User: The target is an enzyme of heme biosynthesis from a Flammeovirgaceae bacterium, possibly just one domain.

Target: MNIKRVKKLQKLLEKNPLDPFLIYAMTLEFLGKNNEFCLASFRKLLNEFPDYLPTYYQAAKLFADCGYVKEARATYELGIKKTELSKEIKALEEIKNAFKNFELEHEN

Starting binder: MSLSPEKRRIWEAADSRGLWEFLFARLSRRARSGGGDEDVAAFLRFFTPEQFERMIEVARELNRDD

Here is the predicted structure of the unmutated complex.
């Protein structure tokens, strides 16, 4: 976690509190440092910005790592659907591969 | 990094190194066994061109000394 960057992100968020990239970037600062904050933040992004595609890969990964297997599965499945609709072919390949690895690890 | 030469040039010219270091450090920690650049490239594929421009704008603010 970079404290100077966190403070700058906080100021930017005060000016633009509904900017999904700023919310996402702040969440990334706390990965591996505060799981409860990151979980709540990703859930906010999924609920309020469902078309912000970068969320799905990272949120599903964290849900799985924290033991929320059903939530991780739902997030992967929705992320795949949303990425198919966006026609981002390489992004779709990446999230499908991540989902396959998740299934091998958690549900086989 | 495994970004295309064009994206790498744009990224470096936009002075986005601080945001790049931030994304790289956070995204590739677990995929570190020699694949860090590909993990970042895979992550960046989820961003549309408009979202990429927004990332550059934020990176400029984060790199400003004020």
């Amino acid at each position: 976690m970079n404290i100077k960057r966190v403070k700058k992100l906080q100021k930017l968020l005060e000016k633009n509190p509904l900017d999904p990239f700023l919310i996402y970037a702040m969440t990334l600062e706390f990965l591996g440092k505060n799981n409860e904050f990151c979980l709540a933040s990703f859930r906010k992004l999924l609920n309020e910005f469902p078309d912000y595609l970068p969320t799905y890969y990272q949120a599903a990964k964290l849900f799985a790592d924290c033991g929320y297997v059903k939530e991780a599965r739902a997030t992967y499945e929705l992320g795949i659907k949303k990425t198919e609709l966006s026609k981002e072919i390489k992004a779709l390949e990446e999230i499908k591969n991540a989902f396959k690895n998740f299934e091998l690890e958690h549900e086989n | 990094m495994s970004l295309s030469p064009e994206k790498r040039r744009i990224w470096e010219a936009a002075d986005s190194r601080g945001l790049w270091e931030f994304l790289f450090a956070r995204l590739s920690r677990r995929a570190r066994s020699g694949g860090g650049d590909e993990d970042v490239a895979a992550f960046l594929r989820f961003f549309t061109p408009e979202q990429f421009e927004r990332m550059i704008e934020v990176a400029r603010e984060l790199n400003r000394d004020d």

Expert: Every structure and binding outcome here is computed, not measured.

User: Round 1 is F47K/Q51M/E61L/L62Y, in a loop and helix 5 of the starting binder, which has no dependable placement on the target. True or false: the variant is predicted to bind less tightly.

Expert: True. It also lacks a reliable pose, so contacts cannot explain the decline. The start remains the working design.

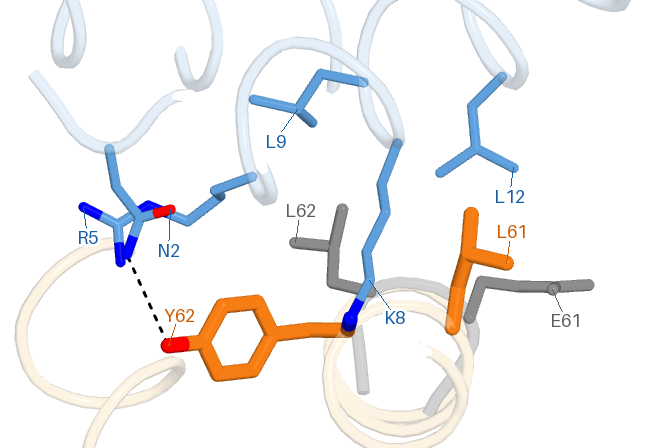
Binder replacements L62Y and E61L near target R5, K8 and L9, with old side chains gray, new ones orange and target residues blue. Here and below, any dashes link polar atoms that lie close in one sampled model; the text counts only contacts that most of the models share.

User: Round 2 is R26I/L62E/D66G, in helix 3, helix 5 and the tail, again with no established contacts. Real talk, is that bad news for binding?

Expert: Yes, predicted binding suffers. The placement stays uncertain, leaving the cause unclear, and we keep the start.

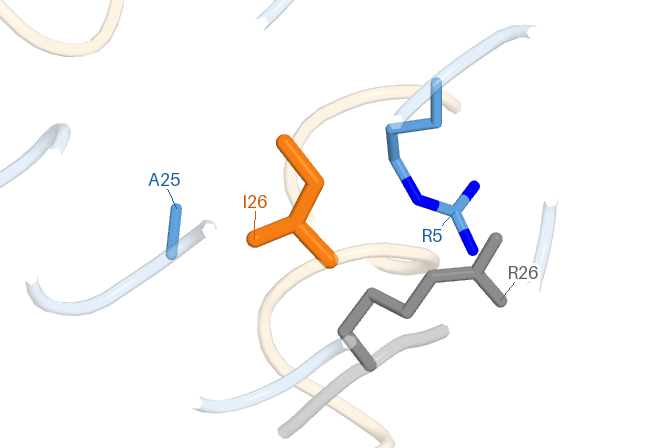
R26I near target R5 and A25, with the old binder overlaid on the new pose.

User: Round 3 is G18I/A42R/R45Y, in helices 2 and 4, still without known contacts. Does it render the binder less effective?

Expert: No, more effective in the prediction, and this becomes the working design. A definite pose emerges: binder R42 forms a salt bridge with target E94, and binder Y45 rests against target K90, A91 and E94. Binder I18 makes no lasting contact. Removing a positive charge beside the target's lysine while adding one near its glutamate plausibly helps, though no replacement is tested alone.

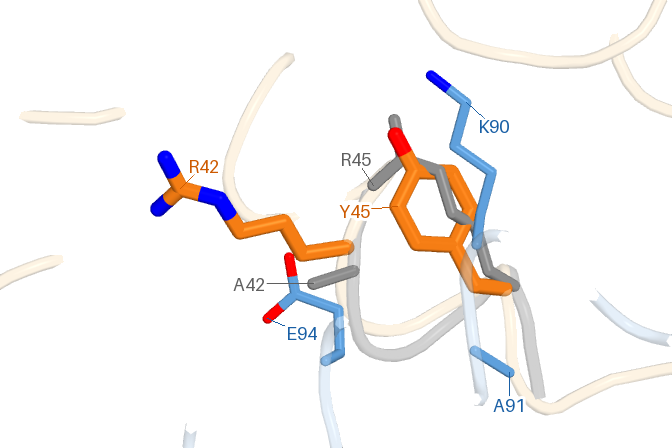
R45Y and A42R with target K90, A91 and E94.

User: Round 4 is F22Y/L27P/R29K/F46L. Binder F22 touches target F21, A25 and L28, binder F46 nestles among target P54, Y57, A91, E94 and I95, and the other two lack steady contacts. I need a binder at least as good as the working design. Does this clear that bar?

Expert: No, it is predicted to fall short and is dropped. The pose becomes unreliable, perhaps because both phenylalanines' largely nonpolar contacts are disturbed, or because proline disrupts helix 3.

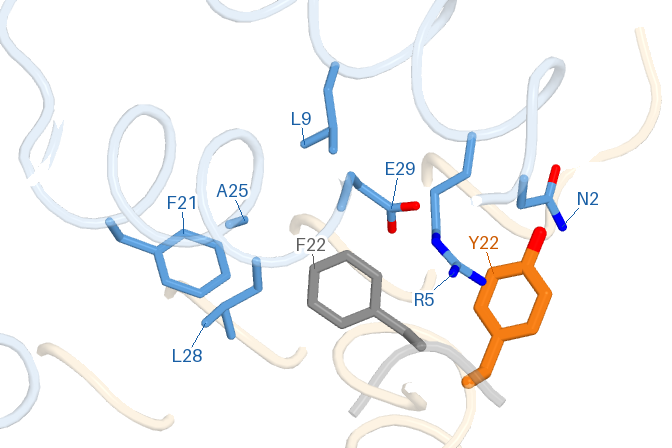
F22Y near target F21, A25 and L28.

User: Round 5 is E21D/M55A. Binder E21, in helix 2, has no regular partner, while M55, in helix 5, leans on target F21. Suppose both were present. Would the binder be poorer?

Expert: No, it is predicted to be about as good, and the working design stands. Binder D21 grazes target R5 and binder A55 still reaches target F21, although binder F47 loses target Y24. Small gains and losses may cancel.

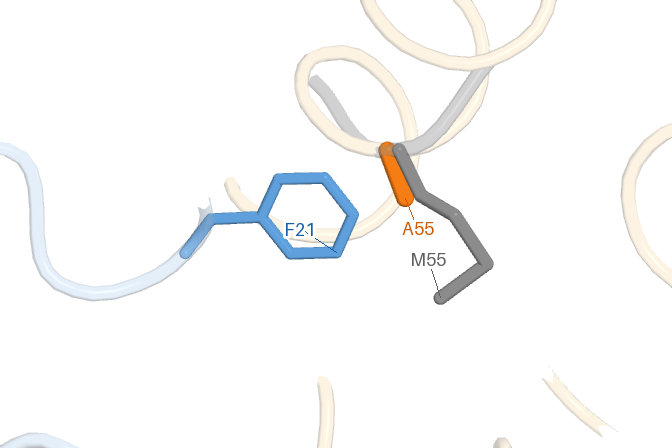
M55A beside target F21.

User: Round 6 is F43Y/M55F. Binder F43, in helix 4, lies against target Y24, and binder M55 against target F21. True or false: predicted binding weakens.

Expert: True, and by a lot, so neither is kept. No trustworthy pose remains. The added hydroxyl or the rigid ring at 55 may crowd the interface.

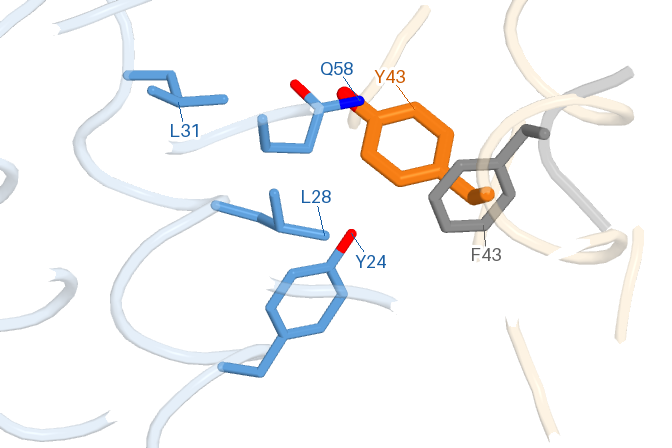
F43Y near target Y24, L28 and Q58.

User: Round 7 is Y45R/F46Y/N63Y/D66E. Binder Y45 and F46 cover the target patch around A91 and E94, binder N63 brushes target K8, and binder D66 has no steady partner. Real talk, is this bad news?

Expert: Yes, modelled binding suffers, the pose turns uncertain, and we discard it. Arginine might repel target K90, and a hydroxyl at 46 may suit its nonpolar surroundings poorly.

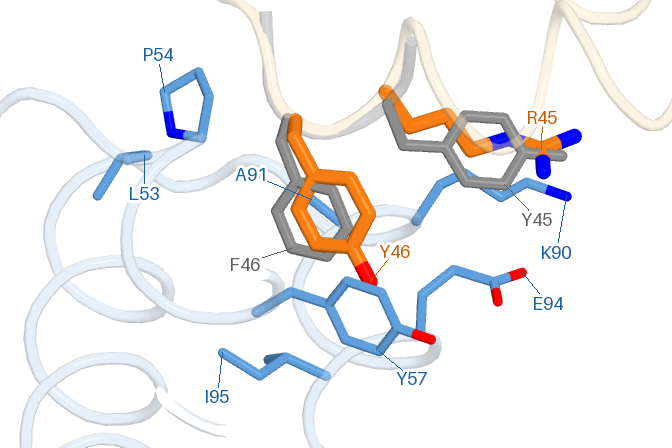
F46Y and Y45R near target P54, Y57, K90 and E94.

User: Round 8 is F46L/N63K, changing the ring beside target P54 and Y57 and the light contact with target K8. Does it render the binder less effective?

Expert: Yes, far less effective by prediction, with no dependable placement, so it is dropped. Leucine may underfill the ring's space, while lysine could repel target K8.

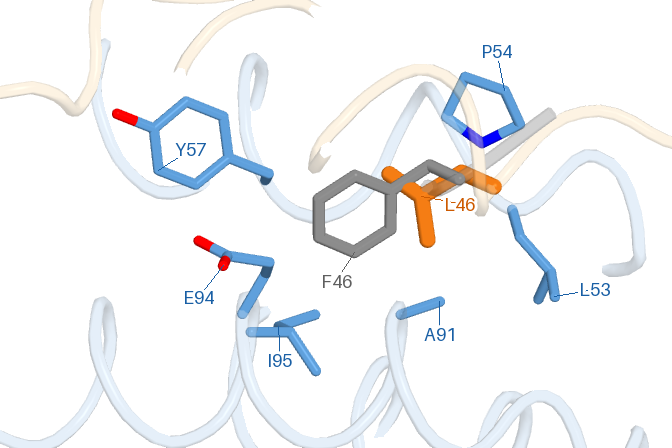
F46L near target P54, Y57, A91 and I95.

User: Round 9 is E21D/A25P, in helices 2 and 3, where neither residue holds a target contact. I need to at least match the working design. Does this?

Expert: Yes, it is predicted to surpass it, and both carry forward. Binder D21 gains a backbone hydrogen bond with target R5, while P25 has no steady contact. Proline may stiffen the local backbone, but that is conjecture.

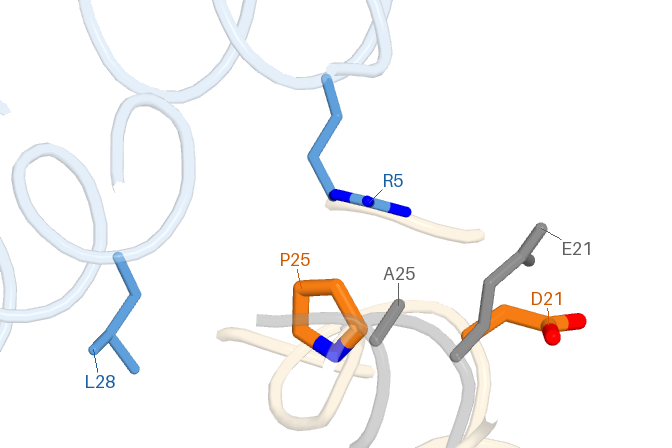
E21D and A25P near target R5 and L28.

User: Round 10 is K7Q/F46L/F47M/R64Y. Binder K7 skims target E88, and binder R64 has a backbone hydrogen bond with target K8. Binder F46 occupies its usual patch, and the neighboring F47 touches target F21, Y24 and P54. Suppose we make these. Is the binder poorer?

Expert: Yes, much poorer in the prediction, and it is set aside. The pose is no longer credible, plausibly because adjacent aromatic anchors disappear together. Every F46 replacement so far accompanies such a failure, though always alongside other changes.

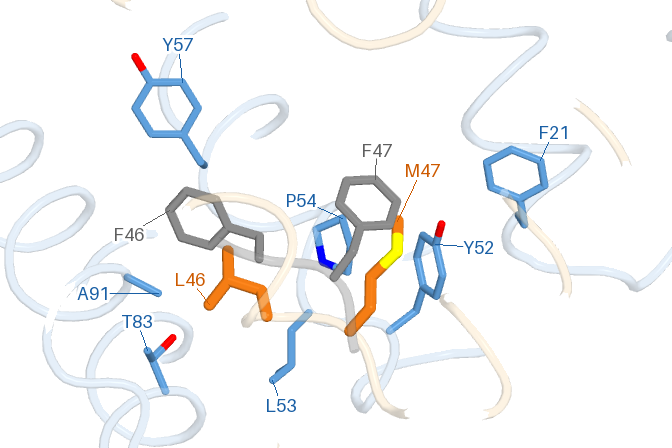
F46L and F47M near target F21, P54 and Y57.

User: Round 11 is D15G/F43R. Binder D15 sits in a loop without steady contacts, and binder F43 meets target Y24. True or false: the variant is expected to bind less tightly.

Expert: True, so the working design stays. Binder G15 gains nothing, and R43 only brushes target Y57 and Q58. Losing the aromatic contact might matter, but so might a looser loop.

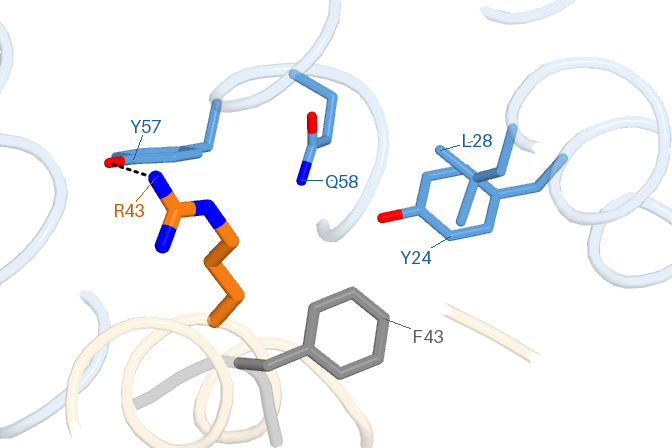
F43R near target Y24, Y57 and Q58.

User: Round 12 is R32L/A59Q, in a loop and helix 5, neither regularly touching the target. Real talk, bad news?

Expert: Yes, computed binding suffers and the pair is dropped. The pose becomes doubtful, which the old contacts do not explain.

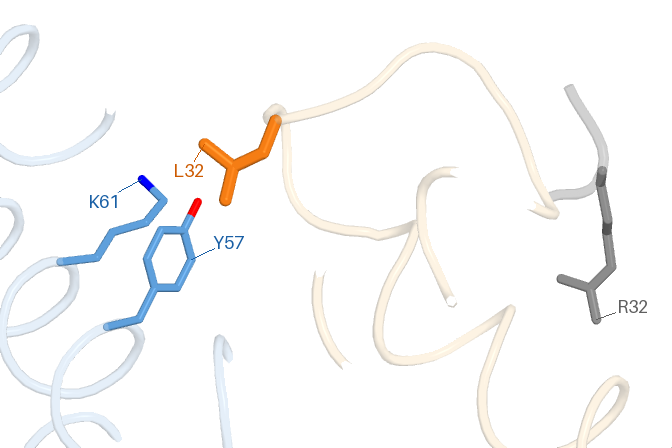
R32L near target Y57 and K61, with the variant overlaid on the earlier pose.

User: Round 13 is E53R/A59Q, both in helix 5 and without stable target partners. Does it render the binder less effective?

Expert: No, about equally effective as modelled, and the working design is unchanged. Neither new residue finds a lasting contact. Since A59Q is tolerated here, R32L seems the likelier problem in round 12.

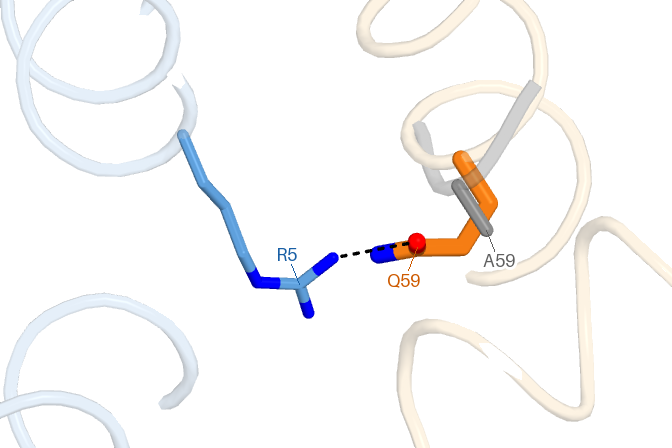
A59Q near target R5.

User: Round 14 is F43R/F52M. Binder F43 still meets target Y24, while F52, in helix 5, has no steady contact. I need something no worse than the working design. Does this qualify?

Expert: Yes, it is predicted to do better and takes over. Binder R43 just grazes target Q58, M52 stays unengaged, and binder P25 now meets target L28. Binder D21 and F22 lose their contacts with target R5, and the salt bridge to target E94 goes. These contacts hardly explain the gain, but the ring at 43 looks dispensable.

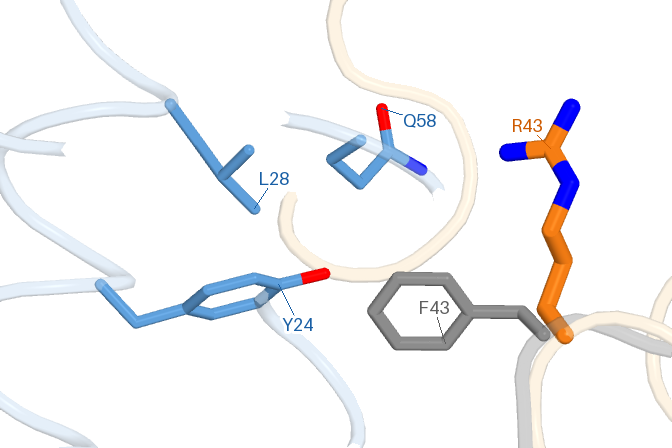
F43R near target Y24, L28 and Q58.

User: Round 15 is M55A/A59Q. Binder M55 touches target F21, and binder A59 has no consistent partner. Suppose both were present. Would the binder be poorer?

Expert: Yes, predicted binding falls, so we drop them. Yet binder Q59 hydrogen-bonds to target R5, binder A55 and F47 touch target F21, and binder R42 regains its bridge to target E94. Alanine may cover target F21 less fully, although it was tolerated in round 5's pairing.

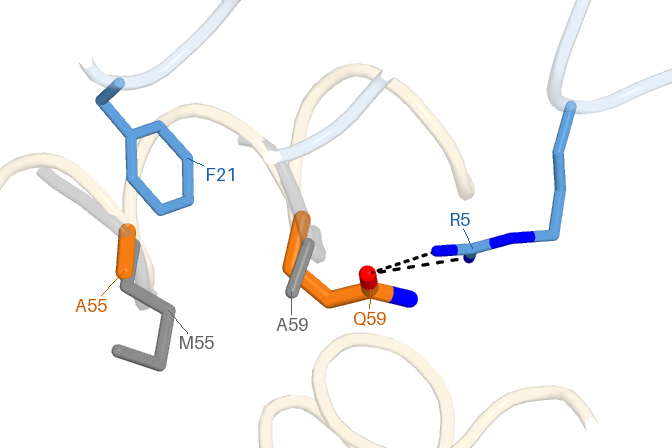
M55A and A59Q with target F21 and R5.

User: Round 16 is R9A/E53R, in helices 1 and 5, neither with a steady target contact. True or false: predicted binding is weaker.

Expert: False, it is predicted to be tighter, and both are kept. Neither new residue engages the target, but binder R42 bridges to target E94 again. The effect is presumably indirect.

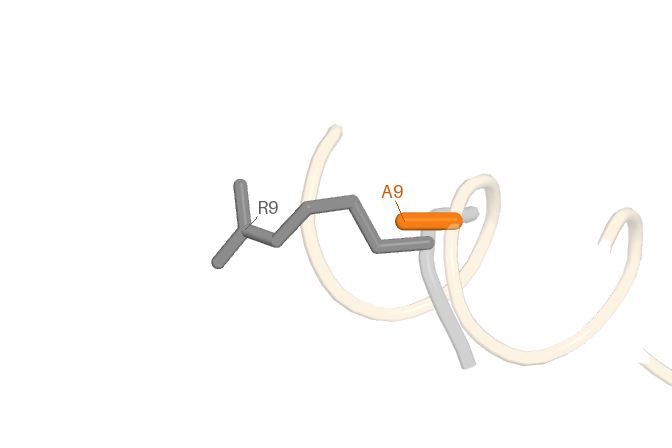
R9A, with no target residue close enough to draw.

User: Round 17 is D15G/W20R/R26E/A59Q. Binder R26, in helix 3, touches target L31 and forms a salt bridge with target D65, but sits against the like-charged target K61. The others lack steady contacts. Real talk, is this bad news?

Expert: No, good news: predicted binding rises, and this becomes the working design. Binder E26 lightly touches target K33, binder Q59 hydrogen-bonds to target R5, and G15 and R20 stay unengaged. Binder P25 trades target L31 for E29, binder L62 gains target R5, and binder D65 pairs with target K4, while contacts with target Y52 and L22 lapse. Relieved repulsion and new polar contacts may both contribute.

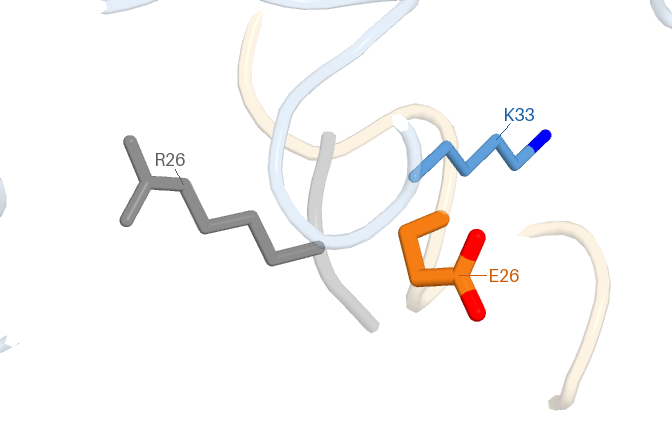
R26E near target K33, with the old binder overlaid on the new pose.

User: Which design is best overall?

Expert: The round 17 design, predicted to bind far better than the start, with a confidently modelled interface.

Its sequence: MSLSPEKRAIWEAAGSRILRDFLFPELSRRARSGGGDEDVARRLYFFTPEQMRRMIEVQRELNRDD

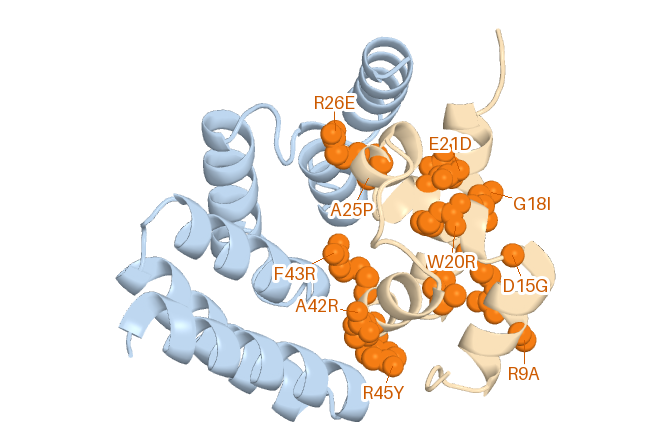
The final complex, with the target pale blue, the binder pale orange and side chains differing from the start as orange spheres.

User: What does this target want from a binder?

Expert: The predictions favor a nonpolar core: phenylalanine at binder 46 against target P54, Y57, A91 and I95, at 47 against target Y24 and P54, and at 22 against target F21 and A25. Binder M55 also covers target F21, binder P25 meets target L28, and binder Y45 lies along target K90 and A91.

Around that core, they favor complementary charges and hydrogen bonds: binder R42 and R54 for target E94 and D19, and binder D65 and D66 for target K4 and K8. Binder Q59 bonds to target R5, with binder L62 tucked against target R5, K8 and L9.

They disfavor replacing F46 with leucine or tyrosine, and possibly a ring at 55 or positive charges facing the target's lysines. Because replacements always come in groups, these preferences are inferences.